# An antibody Fv against a Planctomycetaceae nickel uptake protein

A loop glutamine of the target, met by side chains from both CDR-H1 and CDR-H3, is the landmark of this site. The target is the nickel uptake substrate-specific transmembrane region from Planctomycetaceae, possibly a single domain of it. Every structure and outcome described here is computed rather than measured.

Target sequence: MNSRNWIVSTKLLALLCCLTLGCGETVSDRPELGQVTGQVTFDGKPLADADVLFQPQHGRASTSKTDNDGFYKMDYLNDITGAVVGHNRVLITTGREADESNPGDGRPELLPGRYHAQTILSADVQPGSNQIDFHLTSESKVN

Starting Fv: VH: EVQLQQSGAELVRPGALVKLSCKASGFTFTDGISHWVKQRPEQGLELIGWINSGDDDTIYDPKFQDKASITADTSSNTAYLQLSSLTSEDTAVYYCARNDDKGYLYWGQGTTLTVSS VL: DIKMTQSPSSMSASLGESVTITCKASRDIRRFLSWYQQKPWKSPKTLIYYTNNLADGVPSRFSGSGSGQDYSLTISSLESDDTATYYCLQQLGTPGTFGSGTKLELK

The two are predicted to dock like this:
Amino acid sequence: MNSRNWIVSTKLLALLCCLTLGCGETVSDRPELGQVTGQVTFDGKPLADADVLFQPQHGRASTSKTDNDGFYKMDYLNDITGAVVGHNRVLITTGREADESNPGDGRPELLPGRYHAQTILSADVQPGSNQIDFHLTSESKVN
Amino acid sequence: EVQLQQSGAELVRPGALVKLSCKASGFTFTDGISHWVKQRPEQGLELIGWINSGDDDTIYDPKFQDKASITADTSSNTAYLQLSSLTSEDTAVYYCARNDDKGYLYWGQGTTLTVSS
Amino acid sequence: DIKMTQSPSSMSASLGESVTITCKASRDIRRFLSWYQQKPWKSPKTLIYYTNNLADGVPSRFSGSGSGQDYSLTISSLESDDTATYYCLQQLGTPGTFGSGTKLELK
């Protein structure tokens, strides 16, 4: 539902605004976002310095990096927080090549592929605040 | 050790329907993604789509949405590819591929499908 | 959809040389790229996953690198057994996209 944002204040003025301008087509410049925080653990321990990606069905992916205690908060753009409302595929990685973003050292990927390249993780992001934790394991049962 | 065992070769007529299978062993079946890949004679690899065996979430390449149906049966650890309205363009080898804990794909031996009038 | 441009489409090289095969994605694929080897009449075999991790049993003369949109596979000290077609696969954009392949022949 797109409308011009020139509503002047009252119910009468809002009605007049619709009548006078004919509700010209206005396109939102971003999708609805929900705020997302949570914790990532690996084998029961906080997973620090991991990259977290929320990939929606449509729209821009959101990103984050876990802190020393495994906590993360999703960023949609550099100064806009959140993730797209709806179903998101979730990819979590630890691997790095050495560069300016990681000036210490590169490191290999530590997580099973079921958490990144062939992720089985997902999240249903709601409007408002979301706390979504990921409890990852190194082992899975073998048939 | 992990293994993907695909069903045997199929020779079918145009317009028919076929269901190919890929039985997984040595995997935690519900913790992985089963992929189906098409390769026509002397051509490259085309990803048809995949299924998350844990929740049956299924993704298709748009080119195959009206051709292919991917399902999985957790009781038999088997993924399936059903192909409908077969034409000569469907003559190909079909591979299944599946990830394990190591984070890369293991491949089945392939199933040859020949569509011939 | 993410398009993959793989080059070259074919190449010849001598035993012991090094070759590099490239894949360029139409947008940033955040290192979600893998490399496969396929010999005639055989199933593909995974060489490298997540840009630079070797699959089990793959010799260290295979290596991968890249970031953003630009990725490469390098095969050093070529052996006759390396005659094959090589494919990249991106899996950030779902379901994923293979490159068109690179046929490698040893002279």
């Amino acid at each position: 539902m797109n409308s011009r944002n020139w509503i002047v204040s009252t119910k009468l003025l809002a009605l007049l605004c619709c009548l006078t301008l004919g509700c010209g087509e206005t396109v939102s410049d971003r999708p609805e976002l929900g705020q997302v925080t949570g914790q990532v653990t690996f084998d029961g321990k906080p997973l620090a310095d991991a990259d977290v990606l929320f990939q929606p069905q449509h729209g821009r992916a959101s990103t984050s990096k876990t802190d020393n205690d495994g906590f993360y908060k999703m960023d949609y753009l550099n100064d806009i927080t959140g993730a797209v409302v709806g179903h998101n595929r979730v990819l979590i990685t630890t691997g790095r090549e050495a560069d300016e973003s990681n000036p210490g050292d590169g490191r290999p990927e530590l997580l099973p592929g079921r958490y990144h390249a062939q992720t089985i993780l997902s999240a249903d992001v709601q409007p408002g605040s979301n706390q979504i934790d990921f409890h990852l394991t190194s082992e899975s049962k073998v048939n | 050790e992990v293994q993907l065992q695909q069903s045997g070769a199929e020779l079918v007529r145009p317009g028919a329907l076929v269901k190919l299978s890929c039985k997984a062993s040595g995997f935690t079946f519900t913790d992985g993604i089963s992929h189906w890949v098409k390769q026509r004679p002397e051509q490259g690899l085309e990803l048809i789509g995949w299924i998350n065996s844990g929740d049956d979430d299924t993704i298709y390449d748009p080119k195959f949405q009206d051709k292919a149906s991917i399902t999985a049966d957790t009781s038999s650890n088997t993924a399936y590819l059903q192909l409908s309205s077969l034409t000569s363009e469907d003559t190909a080898v079909y591979y299944c591929a599946r990830n394990d804990d190591k984070g890369y794909l293991y491949w089945g031996q392939g199933t040859t499908l020949t569509v011939s009038s | 959809d993410i398009k993959m441009t793989q080059s070259p489409s074919s190449m010849s090289a001598s035993l012991g040389e090094s070759v590099t095969i490239t894949c360029k994605a139409s947008r940033d694929i955040r290192r979600f790229l893998s490399w496969y080897q396929q010999k005639p009449w055989k199933s593909p075999k995974t060489l490298i996953y997540y840009t630079n991790n070797l699959a089990d049993g793959v010799p260290s003369r295979f290596s991968g690198s890249g970031s953003g949109q630009d990725y490469s596979l390098t095969i050093s000290s070529l052996e006759s057994d390396d005659t094959a077609t090589y494919y990249c696969l991106q899996q950030l954009g779902t379901p994923g996209t293979f490159g068109s392949g690179t046929k490698l022949e040893l002279k």

Numbering is sequential along each chain, and Fv residues are labelled heavy or light. Initially, heavy Ile33, Asn99 and Leu105 surround that glutamine, target Gln118. Light Phe32 rests on target Leu91, Thr93, His116 and Ala117, while light Arg31 pairs with target Glu97. Each variant is built on and compared with the current lead, at first the starting Fv.

## The CDR3 loops

Heavy p.Asn99Ser with heavy p.Leu105Tyr is expected to hurt severely. Both original side chains lie against target Gln118, and the variant yields no reliable binding pose. Shortening one neighbour while enlarging the other may spoil the fit, though their effects cannot be separated.

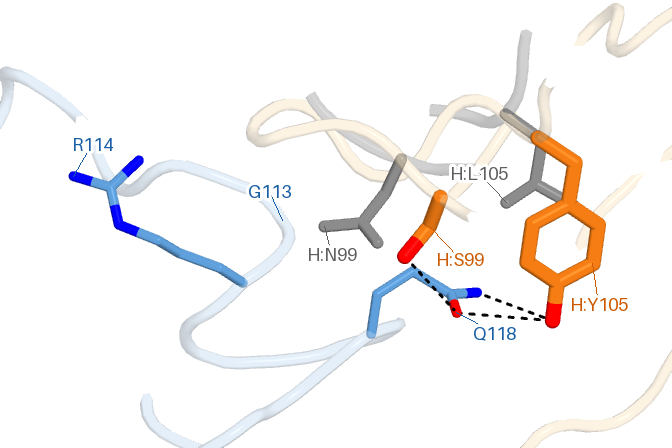
Heavy p.Asn99Ser and p.Leu105Tyr near target Gly113, Arg114 and Gln118, with old side chains gray, new ones orange and target residues blue. Dashes in these pictures mark polar contacts in a single prediction; the text counts only contacts that most of the models share.

Light p.Thr94Phe is expected to help, and becomes the current lead. In CDR-L3, threonine contacts target Arg89, whereas phenylalanine also reaches Gln55. An aromatic face plausibly suits these long polar side chains. Heavy Asp101 gains a backbone hydrogen bond with target Gly113, although light Leu92 loses its bond to target Gln55.

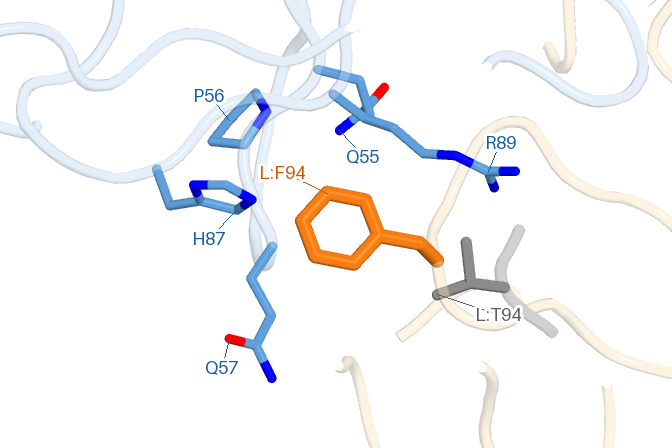
Light p.Thr94Phe beside target Gln55, Gln57 and Arg89.

## The CDR1 loops and their neighbours

Pairing heavy p.Thr30Glu with heavy p.Asp31His is expected to hurt. Position 30 has no consistent target contact in either form. Asp31 grazes target Arg114, Ile120, Ser140 and Lys141, but histidine brushes only Ile120. The pose shifts, and heavy Thr28 loses its hydrogen bond to the target Lys141 backbone. Removing an acid near basic residues may contribute.

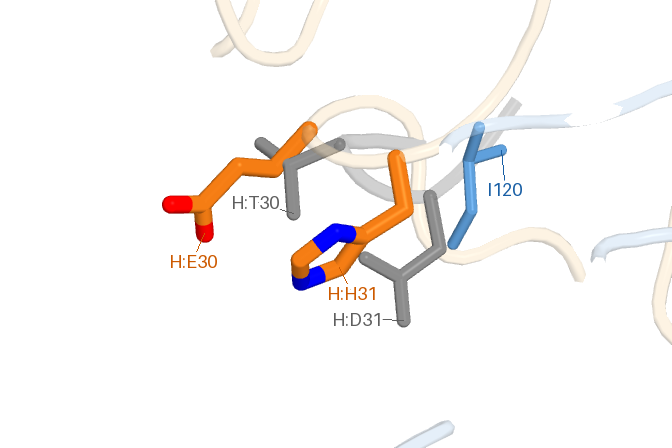
Heavy p.Thr30Glu and p.Asp31His near target Ile120, with the old binder laid onto the new pose.

The combination of light p.Phe32Gly and light p.Tyr50Leu is expected to hurt. Glycine gives up all of phenylalanine's packing. In CDR-L2, leucine settles on target His116 and Ala117, where tyrosine only skims Thr93. This probably replaces too little of the ring's coverage, particularly over hydrophobic target Leu91.

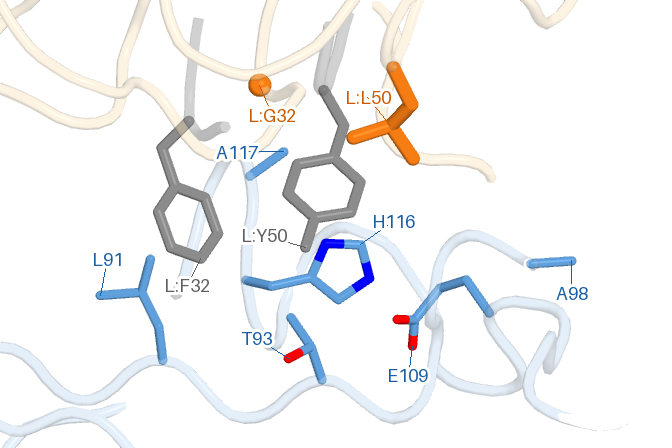
Light p.Phe32Gly and p.Tyr50Leu with target Leu91, Thr93, His116 and Ala117.

Together, light p.Arg30Phe and light p.Phe94Tyr are expected to help, and both enter the current lead. Arg30 contacts target Leu53; phenylalanine covers Thr63 as well, offering a nonpolar face to these strand residues. Tyr94 keeps contact with target Arg89, packs against Pro56 and Gln57, and hydrogen-bonds to the backbones of Gln55 and Arg89. Either substitution could account for the gain.

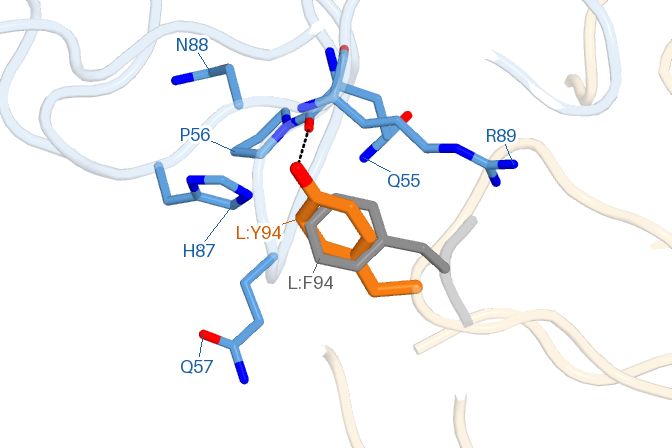
Light p.Phe94Tyr among target Gln55, Pro56, Gln57 and Arg89.

Heavy p.Gly32Ser with light p.Phe30Arg is expected to hurt badly. Serine, like glycine, hardly reaches target Ile120. The restored arginine keeps target Leu53 but loses Thr63, and heavy Asp31 no longer packs against target Arg114. Losing the ring may matter, but so may replacing a flexible glycine in CDR-H1.

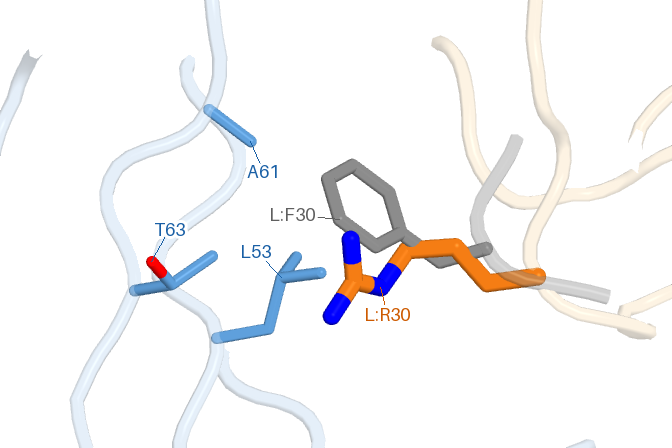
Light p.Phe30Arg near target Leu53, Ala61 and Thr63.

Heavy p.Asp100His with light p.Arg31Lys is expected to make little difference, and neither is retained. Heavy position 100 stays at the fringe of target Gly113. Lysine preserves the salt bridge to target Glu97, suggesting that either positive side chain can serve.

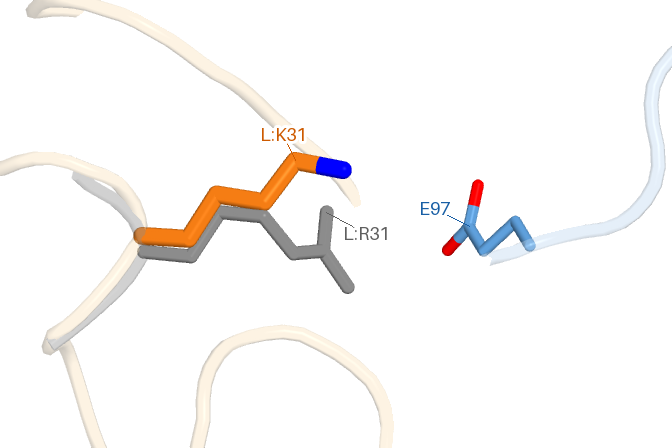
Light p.Arg31Lys opposite target Glu97.

## The heavy-chain face

On its own, heavy p.Leu105Tyr is expected to hurt. Tyrosine still lies against target Gln118 and adds a hydrogen bond to it, but light Gln91 loses its own bond to that residue, and heavy Ile33 leaves target Thr119. The larger ring may disturb its neighbours.

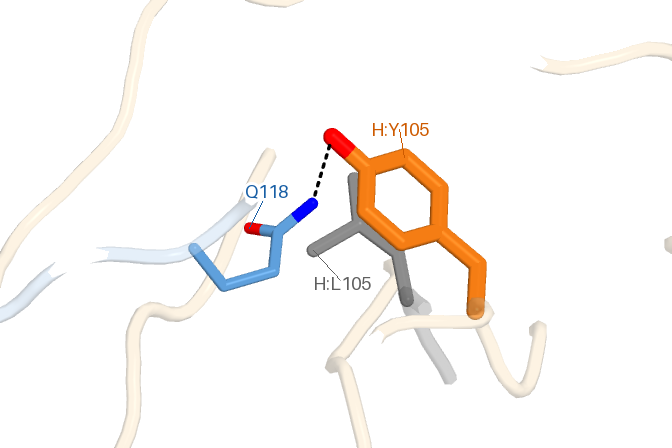
Heavy p.Leu105Tyr against target Gln118.

Heavy p.Asp31Glu with heavy p.Asp57Glu is expected to help, and the current lead takes both. Asp31 simply packs against target Arg114. Glutamate, longer by a methylene, forms a salt bridge with it, packs against target Ser140 and Lys141, and hydrogen-bonds to Ser140 and the Lys141 backbone. In CDR-H2, either acid at position 57 bonds to target His87. The contacts point to extra reach at position 31, although no variant isolates it.

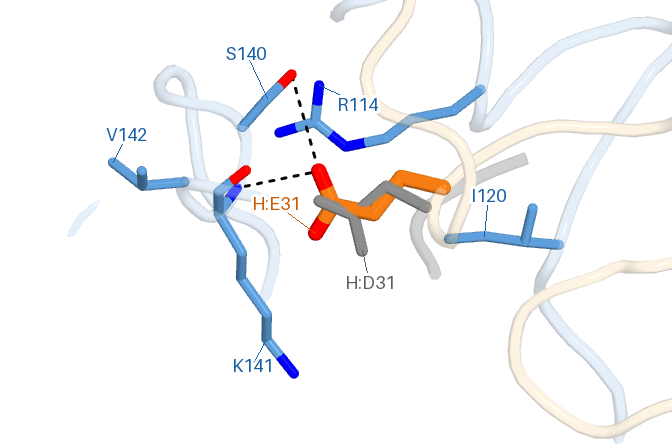
Heavy p.Asp31Glu near target Arg114, Ser140 and Lys141.

## CDR-L3, CDR-H3 and CDR-H2

Light p.Tyr94Thr is expected to hurt. Threonine retains packing on target Arg89 but loses Gln57 and the backbone hydrogen bonds to Gln55 and Arg89. It appears too short to span this surface.

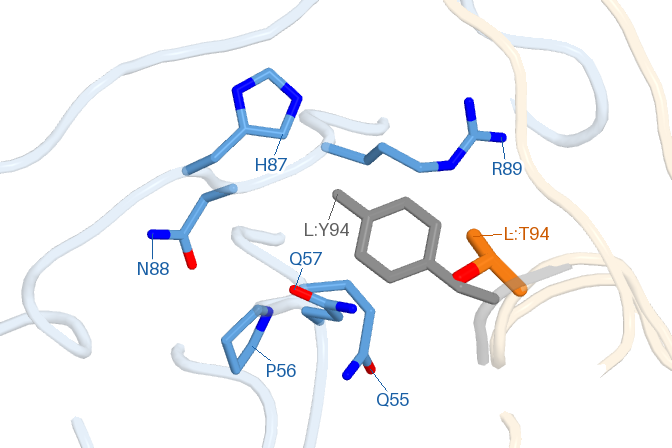
Light p.Tyr94Thr beside target Gln55, Gln57 and Arg89.

Combining heavy p.Asp101Glu with light p.Gln91Asn is also expected to hurt. Glutamate keeps the target Gly113 backbone bond and Arg114 salt bridge, but loses aspartate's packing on Pro112 and hydrogen bond to Ser140. Asn91 gives up glutamine's bond to target Gln118, while its backbone bonds to target Arg89. Both substitutions preserve chemistry, so length seems to matter at one position or both.

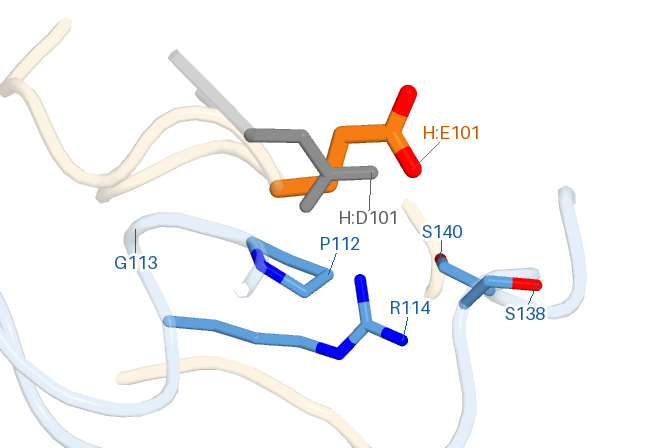
Heavy p.Asp101Glu near target Pro112, Gly113, Arg114 and Ser140.

Heavy p.Ser53His is expected to hurt. Neither side chain makes lasting contact with the target, so the effect is probably indirect. Heavy Glu31 trades its salt bridge with target Arg114 for one with Lys141, and heavy Thr28 loses its packing on target Ser140, suggesting that histidine displaces CDR-H1.

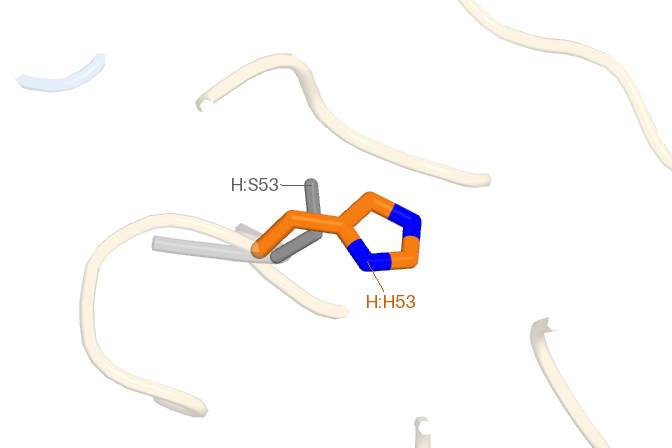
Heavy p.Ser53His, with no target residue close enough to be drawn.

With heavy p.Asp55Asn and light p.Tyr94Phe, predicted binding is essentially unchanged, and the current lead stays. Heavy position 55 remains without a regular partner. Phenylalanine loses tyrosine's hydrogen bonds but packs across target Gln55, Pro56, Gln57 and Arg89. Unless the heavy substitution masks a loss, the ring matters more than the hydroxyl.

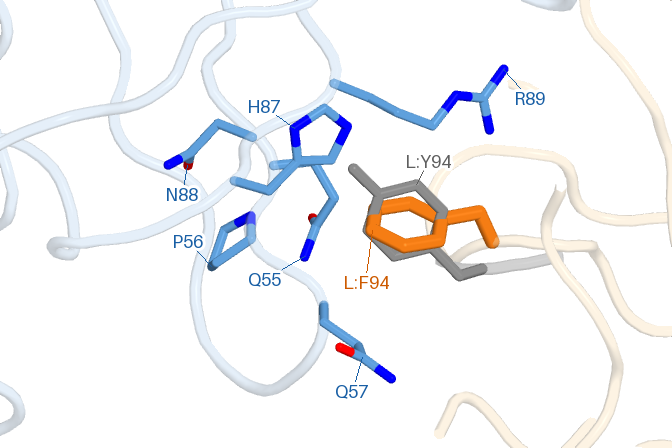
Light p.Tyr94Phe among target Gln55, Pro56, Gln57 and Arg89.

## The Gln118 and Leu53 surfaces

Heavy p.Leu105Tyr, now in the background containing heavy Glu31 and Glu57, is expected to hurt. Leucine and tyrosine both pack against target Gln118, and the contacts do not explain the difference.

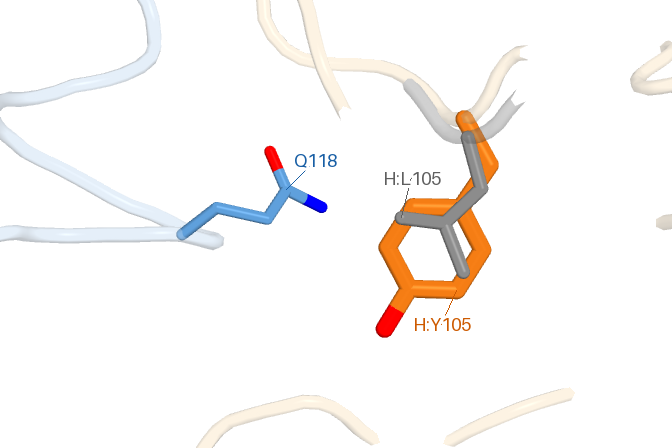
Heavy p.Leu105Tyr beside target Gln118.

Heavy p.Asn99Asp with light p.Phe30Trp is expected to hurt greatly. Both keep their partners: target Gln118 for the former, target Leu53 and Thr63 for the latter. However, heavy Glu31 loses its packing on target Arg114 and its bonds to Ser140 and the Lys141 backbone. An unpaired charge beside Gln118 or an oversized ring could be responsible.

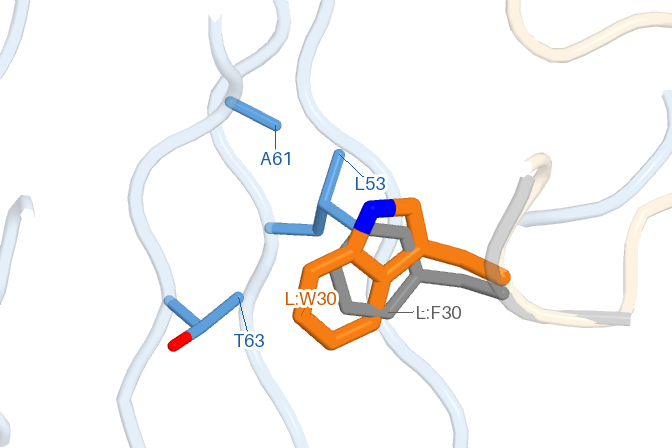
Light p.Phe30Trp over target Leu53, Ala61 and Thr63.

## The interface as a whole

The best design carries heavy p.Asp31Glu and p.Asp57Glu with light p.Arg30Phe and p.Thr94Tyr. Its interface is confidently modelled, and it is predicted to bind far better than the starting Fv.

Final Fv: VH: EVQLQQSGAELVRPGALVKLSCKASGFTFTEGISHWVKQRPEQGLELIGWINSGDDETIYDPKFQDKASITADTSSNTAYLQLSSLTSEDTAVYYCARNDDKGYLYWGQGTTLTVSS VL: DIKMTQSPSSMSASLGESVTITCKASRDIFRFLSWYQQKPWKSPKTLIYYTNNLADGVPSRFSGSGSGQDYSLTISSLESDDTATYYCLQQLGYPGTFGSGTKLELK

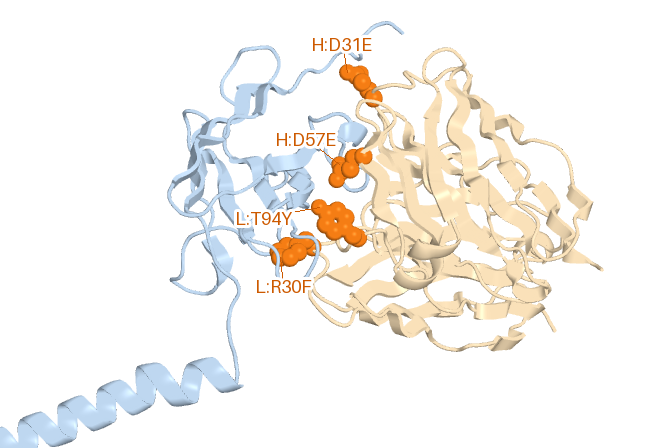
The final complex, with the target pale blue, the binder pale orange and side chains that differ from the start as orange spheres.

The predictions favor aromatic coverage from the light chain: tyrosine or phenylalanine at 94 over target Gln57 and Arg89, Phe30 over target Leu53 and Thr63, and Phe32 over target Leu91. A positive side chain at light 31 complements target Glu97.

On the heavy chain, they favor acids of suitable length, Glu31 and Asp101, facing target Arg114 and Ser140, with an acid at 57 beside target His87. Target Gln118 appears to suit compact, uncharged neighbours: heavy Ile33, Asn99 and Leu105, together with light Gln91.

The clearest choices to avoid are threonine at light 94, tyrosine at heavy 105 and histidine at heavy 53, each expected to hurt on its own. Replacing heavy Gly32 or Asn99, or light Phe32, also warrants caution, although that evidence comes only from paired substitutions.